The binder covers a mostly helical surface on the PucR C-terminal helix-turn-helix domain-containing protein from Eubacteriales, where a few polar side chains lie among aromatic and aliphatic ones. The binder is a 124-residue nanobody (VHH), and both chains are numbered sequentially, without an antibody numbering scheme. All structures and outcomes here are computed predictions about the interface, not measurements.

Target: MDKNLLHTGISFIENDLNISKTSSYLFLHRNTLIYRLEKIKEILGLDIKTFKDAFIFYISIKSYFISKP

Starting binder: QVQLQESGGGLEQAGDSLRLSCAASGLTSSIAAAGWFRQAPGKEREFVAYINFIFDVTYYTNSVKGRFTISRDNAKNTVYLQMNSLKPEDTAVYYCARSSRWGPPAPEGHYDYWGQGTQVTVSS

Predicted starting complex, target first:
């Protein structure tokens, strides 16, 4: 998975699932952010605009990278 | 506590290059990202560059893209800002910062630890 995509997903979640805030803080056009969220949904089957999928994504990604040596 | 120490600031001419360093010490295990900010006289402190330690992604403010490069030396707990093609507009106090957040580059409030700043002055 593209590490920029993972970073974008985590950023979105850490910015309260807010598209405008996240696109501003990442220096992205809103459409670019929306495209990346759709790519996450396409690849992982998770729509992280919803809390349940955002929670799964957040815990899964953090657990994977924390457990690396 | 994490302590940050900037170095490498100075007086340069337009077109020259300069490398800033930011060494971190203390309890750094929870740090996930670093940033550089700058403050020109009479202006608010502004975001310059960001590097994420988890995903190895970088972001830059538009005015420095292609000229500045942020990098990290994991073994030395040090982050660098390589500043090429310097302009008088780059004159500012440069601050390094660290964050335990995994994701948000730009807002100052997302950074937990700050250095004291190093002056960069660029004359024409």
């Amino acid at each position: 998975m593209d590490k920029n995509l993972l970073h974008t997903g985590i950023s979105f979640i850490e910015n309260d699932l807010n598209i405008s805030k996240t696109s501003s803080y990442l220096f992205l056009h809103r459409n670019t952010l929306i495209y990346r969220l759709e790519k996450i949904k396409e690849i992982l089957g998770l729509d992280i605009k919803t809390f349940k999928d955002a929670f799964i994504f957040y815990i899964s990604i953090k657990s994977y990278f924390i457990s690396k040596p | 506590q994490v302590q940050l120490q900037e170095s490498g600031g100075g007086l340069e001419q337009a077109g020259d290059s300069l490398r800033l360093s930011c060494a971190a010490s203390g309890l750094t295990s929870s740090i996930a990202a670093a940033g550089w900010f700058r403050q020109a006289p009479g202006k608010e402190r502004e975001f310059v560059a960001y590097i994420n330690f988890i995903f190895d992604v970088t972001y830059y403010t538009n005015s420095v893209k292609g000229r500045f490069t942020i990098s990290r030396d994991n073994a030395k707990n040090t982050v660098y800002l390589q500043m090429n093609s310097l302009k008088p507009e780059d004159t500012a106090v440069y601050y390094c910062a660290r964050s335990s957040r995994w994701g948000p580059p730009a807002p100052e409030g997302h950074y937990d630890y700050w250095g004291q700043g190093t002056q960069v002055t660029v004359s024409s």

At the start, the binder's CDR2 gathers around target H7, with binder F55 lying against L6, H7, I10, I61 and F65. CDR3 reaches target E14 and N15, the Y25 to F27 stretch, and K62, F65 and I66. Each mutant is compared with the working design, meaning the best one so far.

## V57I

Isoleucine replaces CDR2 residue V57, which rests against target N4 and H7. Built from the working design, this mutant is predicted to be much the weaker binder. It has no reliable placement on the target, so contacts cannot explain the cost of one extra carbon.

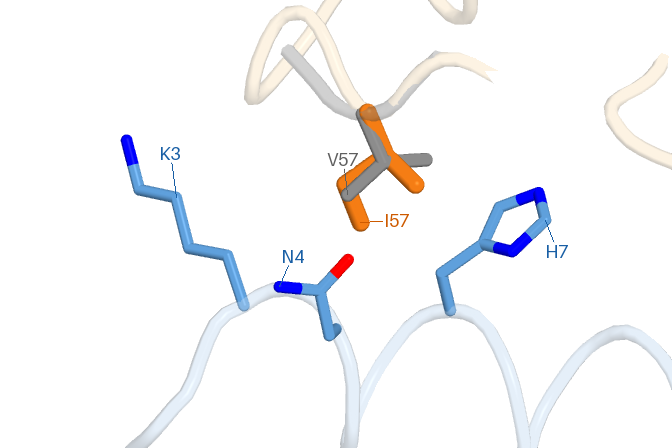
V57I is overlaid on the earlier pose by target K3, N4 and H7, with the old side chain gray, the new one orange and target residues blue. Only one of the repeated predictions is pictured each time, with dashes for its possible hydrogen bonds; the text follows the consensus of the predictions, so the two can differ.

## G103L

Leucine replaces G103 in CDR3, whose backbone hydrogen-bonds to target H7 and E14. The modelled complex binds far less tightly than the working design's. Its pose is uncertain, but a backbone this close to the target may leave little room for a bulky side chain.

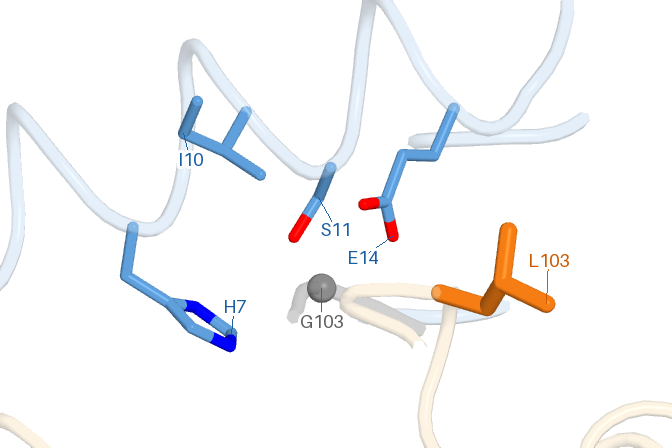
G103L is overlaid on the earlier pose by target H7, I10, S11 and E14.

## P107L

CDR3 residue P107, which lies against target Y25, becomes leucine. According to the prediction, the swap makes the binder far worse at holding the target. No dependable pose emerges. Proline may matter both for stiffening the loop and for fitting against the aromatic ring.

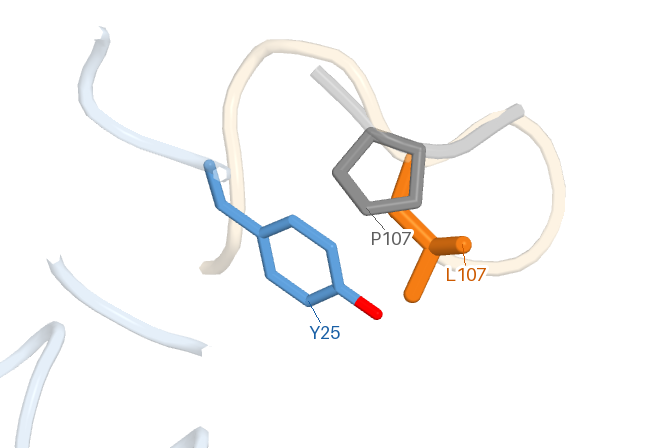
P107L is overlaid on the earlier pose by target Y25.

## V57R

Binder V57, in contact with target N4 and H7, becomes arginine. Predicted binding goes down sharply. The new contacts are unknown, though a long, positive side chain could be unwelcome near target K3.

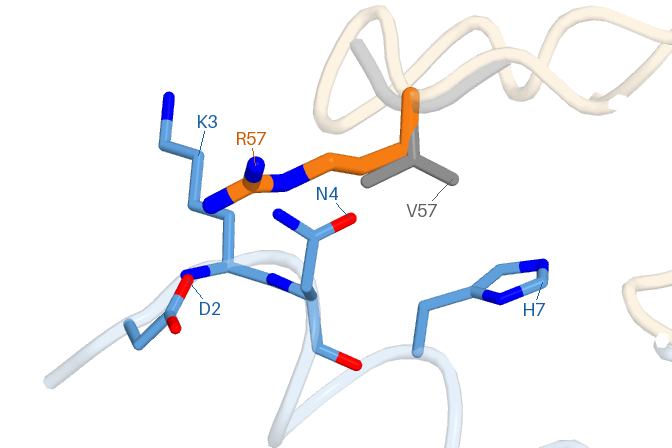
V57R is overlaid on the earlier pose by target D2, K3, N4 and H7.

## V57Y

Tyrosine takes the place of the same valine beside target N4 and H7. In predicted binding, the mutant is severely impaired. It cannot be placed with confidence, and crowding by the ring is only a guess. The starting binder remains the working design.

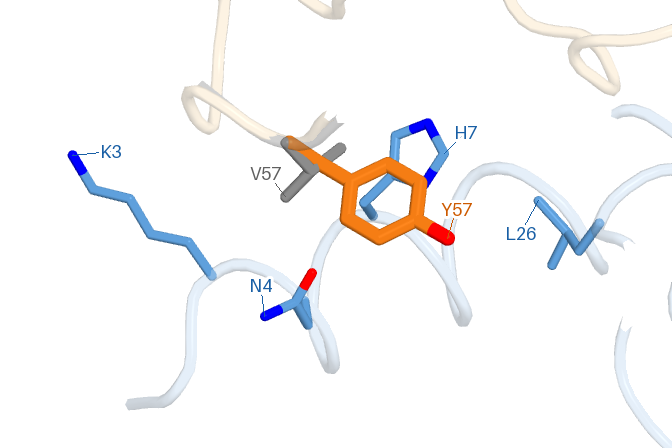
V57Y is overlaid on the earlier pose by target K3, N4, H7 and L26.

## P104A

Alanine replaces CDR3 residue P104, which touches target N15. Set against the working design, this mutant is the stronger binder in the prediction. A104 hydrogen-bonds through its backbone to target S11 and meets Y25. Removing the proline ring frees a backbone NH and probably lets the loop settle differently. P104A is carried forward.

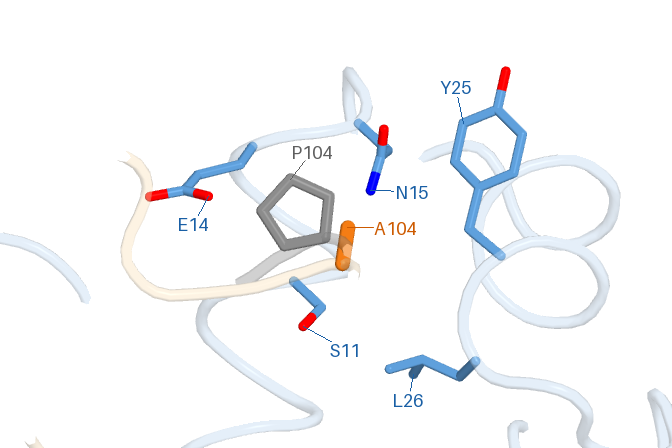
P104A is shown with target S11, E14, N15, Y25 and L26.

## V57I with A104

Binder V57, still against target N4 and H7, again becomes isoleucine. The complex is predicted to bind about as tightly as the working design's. I57 touches H7 but not N4, and binder P105 loses contact with target Y25. The same swap is costly in the starting binder, so A104 may make the interface more forgiving. Valine stays.

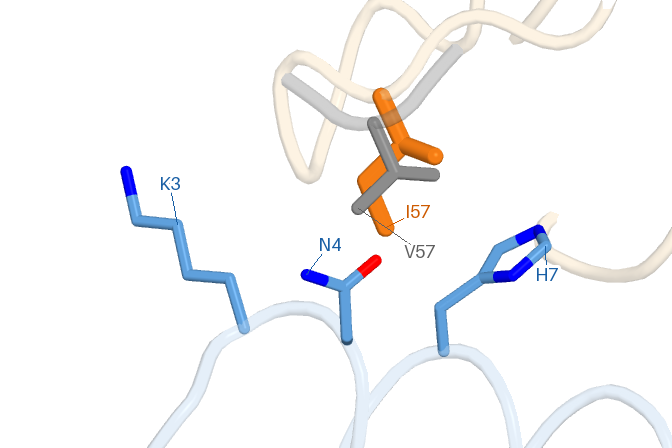
V57I is shown with target K3, N4 and H7.

## Y59L

CDR2 residue Y59, which contacts target H7 and L26, becomes leucine. By the prediction, this makes the binder better at holding the target. L59 keeps only the L26 contact, suggesting that a compact aliphatic group suits this hydrophobic neighbor better than a large ring. Y59L joins the working design.

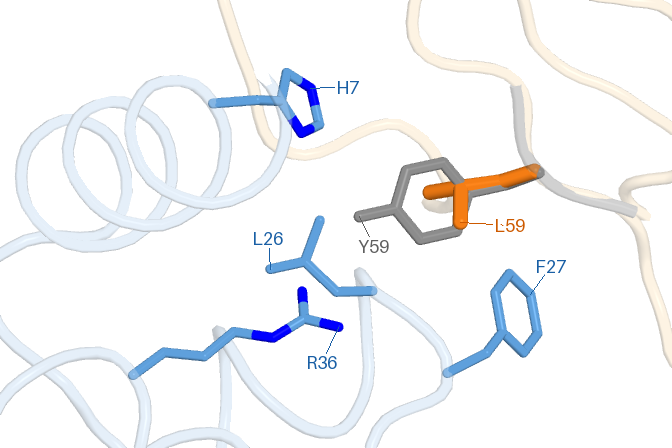
Y59L is shown with target H7, L26, F27 and R36.

## W102Q

Glutamine replaces W102 in CDR3, which lies across target K62, F65 and I66 and makes a backbone hydrogen bond to E14. Computed binding falls steeply. Q102 retains the bond and the K62 contact but leaves F65 and I66. The lost hydrophobic coverage is the likely cause.

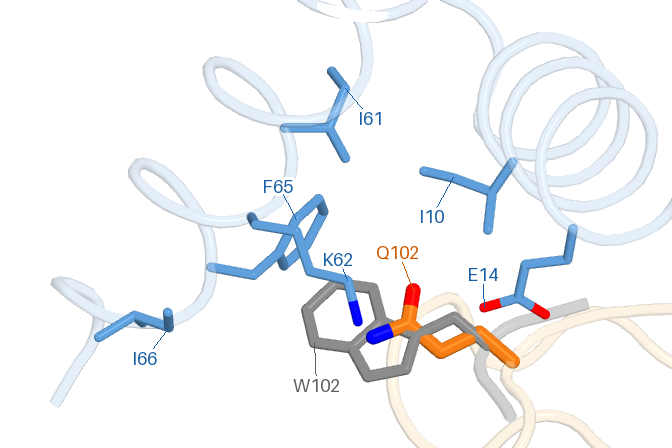
W102Q is shown with target I10, E14, I61, K62, F65 and I66.

## Y50W

CDR2 residue Y50, which both touches and hydrogen-bonds to target H7, becomes tryptophan. The mutant's predicted binding is badly impaired. W50 still touches H7, but the hydrogen bond is gone, and binder N52 loses its own H7 contact. Tyrosine's hydroxyl and smaller ring probably both matter.

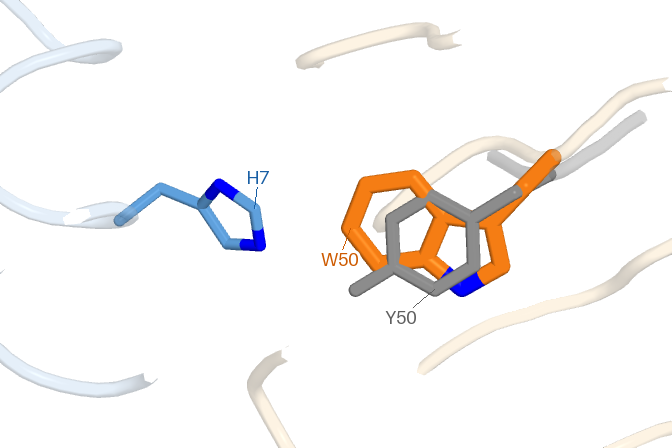
Y50W is shown with target H7.

## H110D

Aspartate replaces CDR3 residue H110, which sits against target Y25. Compared with the working design, the mutant is expected to be the stronger binder. D110 only grazes target N15, while binder R101 gains contact with target E14. The benefit may therefore be indirect, through a change in how the loop presents R101. H110D is kept.

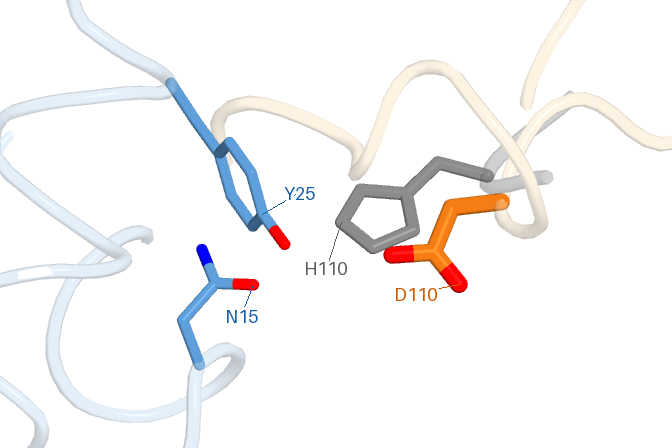
H110D is shown with target N15 and Y25.

## L59I

Binder L59, resting on target L26, becomes isoleucine. The modelled complex binds about as tightly as before. I59 reaches target F27 as well as L26, and binder R101 gains a hydrogen bond to target N15. These additions bring no clear gain, so either aliphatic shape seems adequate. Leucine stays.

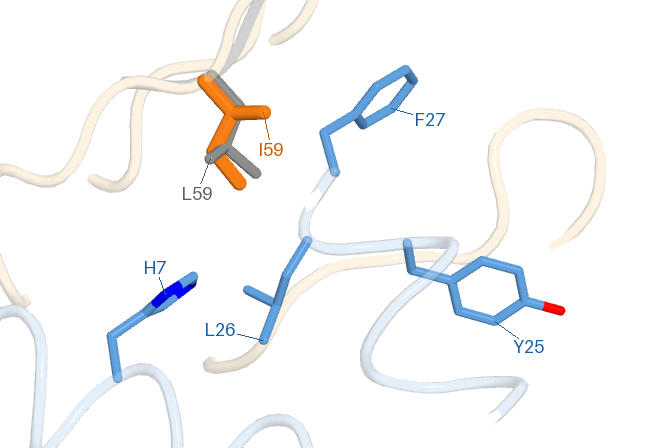
L59I is shown with target H7, Y25, L26 and F27.

## A104G

Glycine replaces binder A104, which now touches target Y25 and L26 and makes backbone hydrogen bonds to S11 and N15. The prediction is that the binder becomes worse at holding the target.

G104 bonds to target H7 and S11 but gives up N15, Y25 and L26, and binder A106 also leaves Y25. Binder P105 moves against Y25 and L26, and binder R101 forms a salt bridge with target E14. These gains apparently cannot offset the missing methyl group and a more flexible loop.

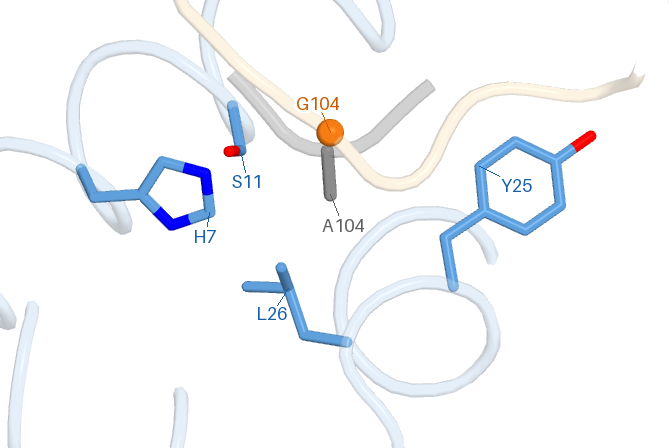
A104G is shown with target H7, S11, Y25 and L26.

## L59R

Arginine replaces binder L59 next to target L26. Predicted binding goes down. R59 hydrogen-bonds to the L26 backbone but brings its positive charge close to target R36. Repulsion and lost hydrophobic contact probably outweigh the new bond.

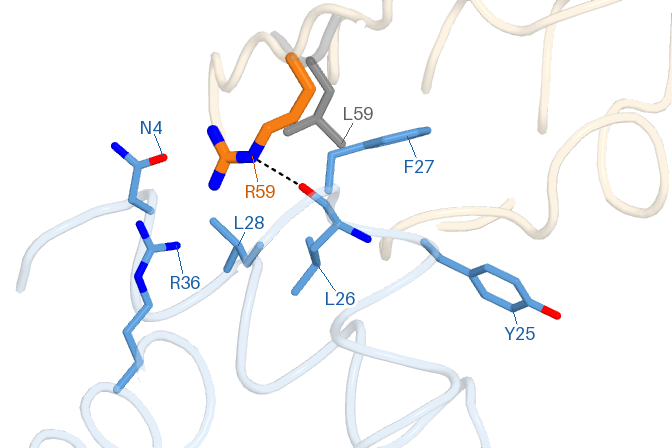
L59R is shown with target N4, Y25, L26, F27, L28 and R36.

## G103R

Binder G103, whose backbone hydrogen-bonds to target E14, becomes arginine. In computed binding, the mutant is greatly impaired. R103 keeps that bond, adds one to the E14 backbone and touches S11 and E14, but sits near the like charge of target K21. Binder R101 loses its hold on E14, and binder A104 its bond to target N15. As with leucine, bulk here probably disturbs the loop.

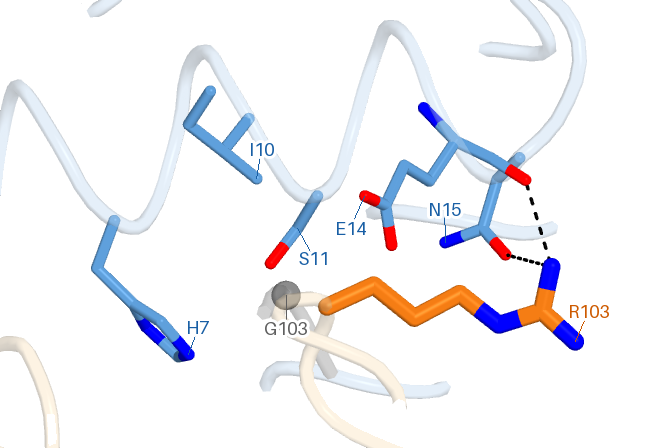
G103R is shown with target H7, I10, S11, E14 and N15.

## Y50W with D110

Binder Y50, still touching and hydrogen-bonded to target H7, is again swapped for tryptophan. The complex is predicted to bind far less tightly than the working design's. This time there is no trustworthy pose to inspect, but the result fits a need for tyrosine's hydroxyl and size.

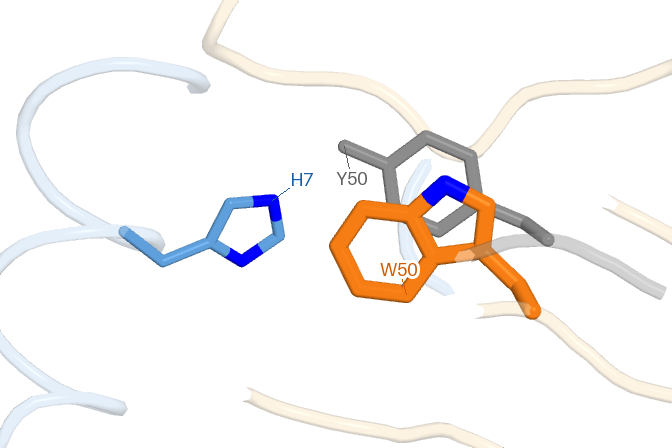
Y50W is shown beside target H7.

## A104I

Isoleucine replaces binder A104, which bonds to target S11 and N15 and lies against Y25 and L26. According to the prediction, the swap leaves the binder far worse at holding the target.

I104 loses those backbone bonds and touches target E14 and N15 in place of Y25 and L26, while binder R101 no longer rests against E14. Binder G103, P105 and A106 pick up target S11, L26 and F27, respectively. The branched side chain seems too large for alanine's niche, forcing the loop to rearrange.

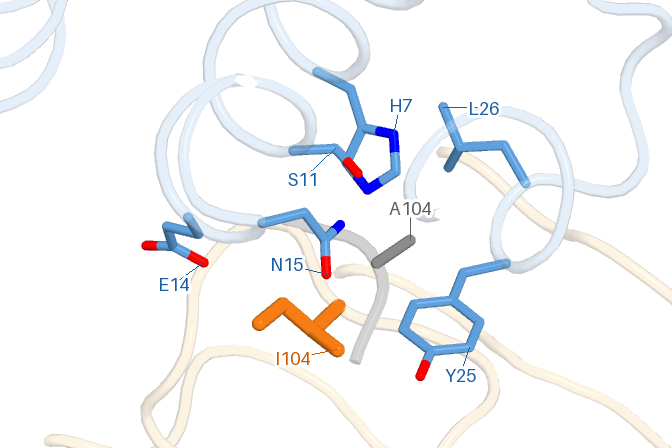
A104I is shown with target H7, S11, E14, N15, Y25 and L26.

## The final design

The best design carries Y59L, P104A and H110D. It is predicted to bind far better than the starting binder, and its interface is modelled with confidence.

Final binder: QVQLQESGGGLEQAGDSLRLSCAASGLTSSIAAAGWFRQAPGKEREFVAYINFIFDVTLYTNSVKGRFTISRDNAKNTVYLQMNSLKPEDTAVYYCARSSRWGAPAPEGDYDYWGQGTQVTVSS

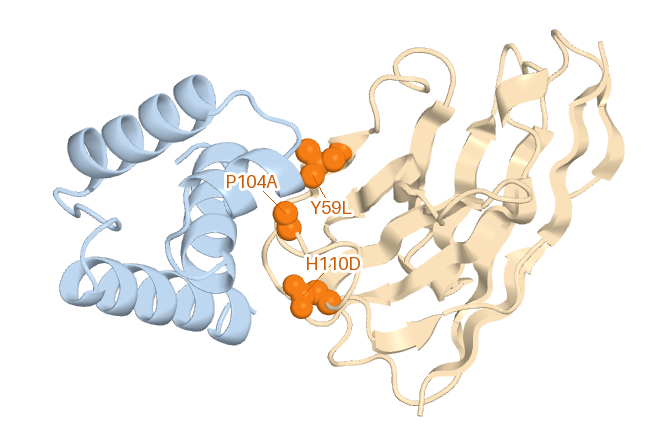
The whole final complex is shown with the target pale blue, the binder pale orange and the side chains that differ from the start as orange spheres.

## What this target wants

The predictions favor aromatic coverage of target F65 and I66 by binder W102, and a tyrosine at binder position 50 to hydrogen-bond to target H7. Binder F47, I54 and F55 add packing, and D56 forms a salt bridge with target K3, though no swap tests them.

Against target L26, binder position 59 does best with leucine or isoleucine. Valine is the safest choice at binder position 57, where tolerance of isoleucine depends on the rest of the design. In CDR3, the predictions favor glycine at 103, alanine at 104 and proline at 107, which together give backbone bonds to target S11, E14 and N15 and contact with Y25 and L26. Aspartate is preferred to histidine at 110, perhaps through its effect on binder R101.

The predictions disfavor bulk at binder positions 57, 103 and 104, tryptophan at 50, glutamine at 102, leucine at 107, and added positive charge near target K21 or R36. Overall, they seem to reward a close fit more than extra contacts.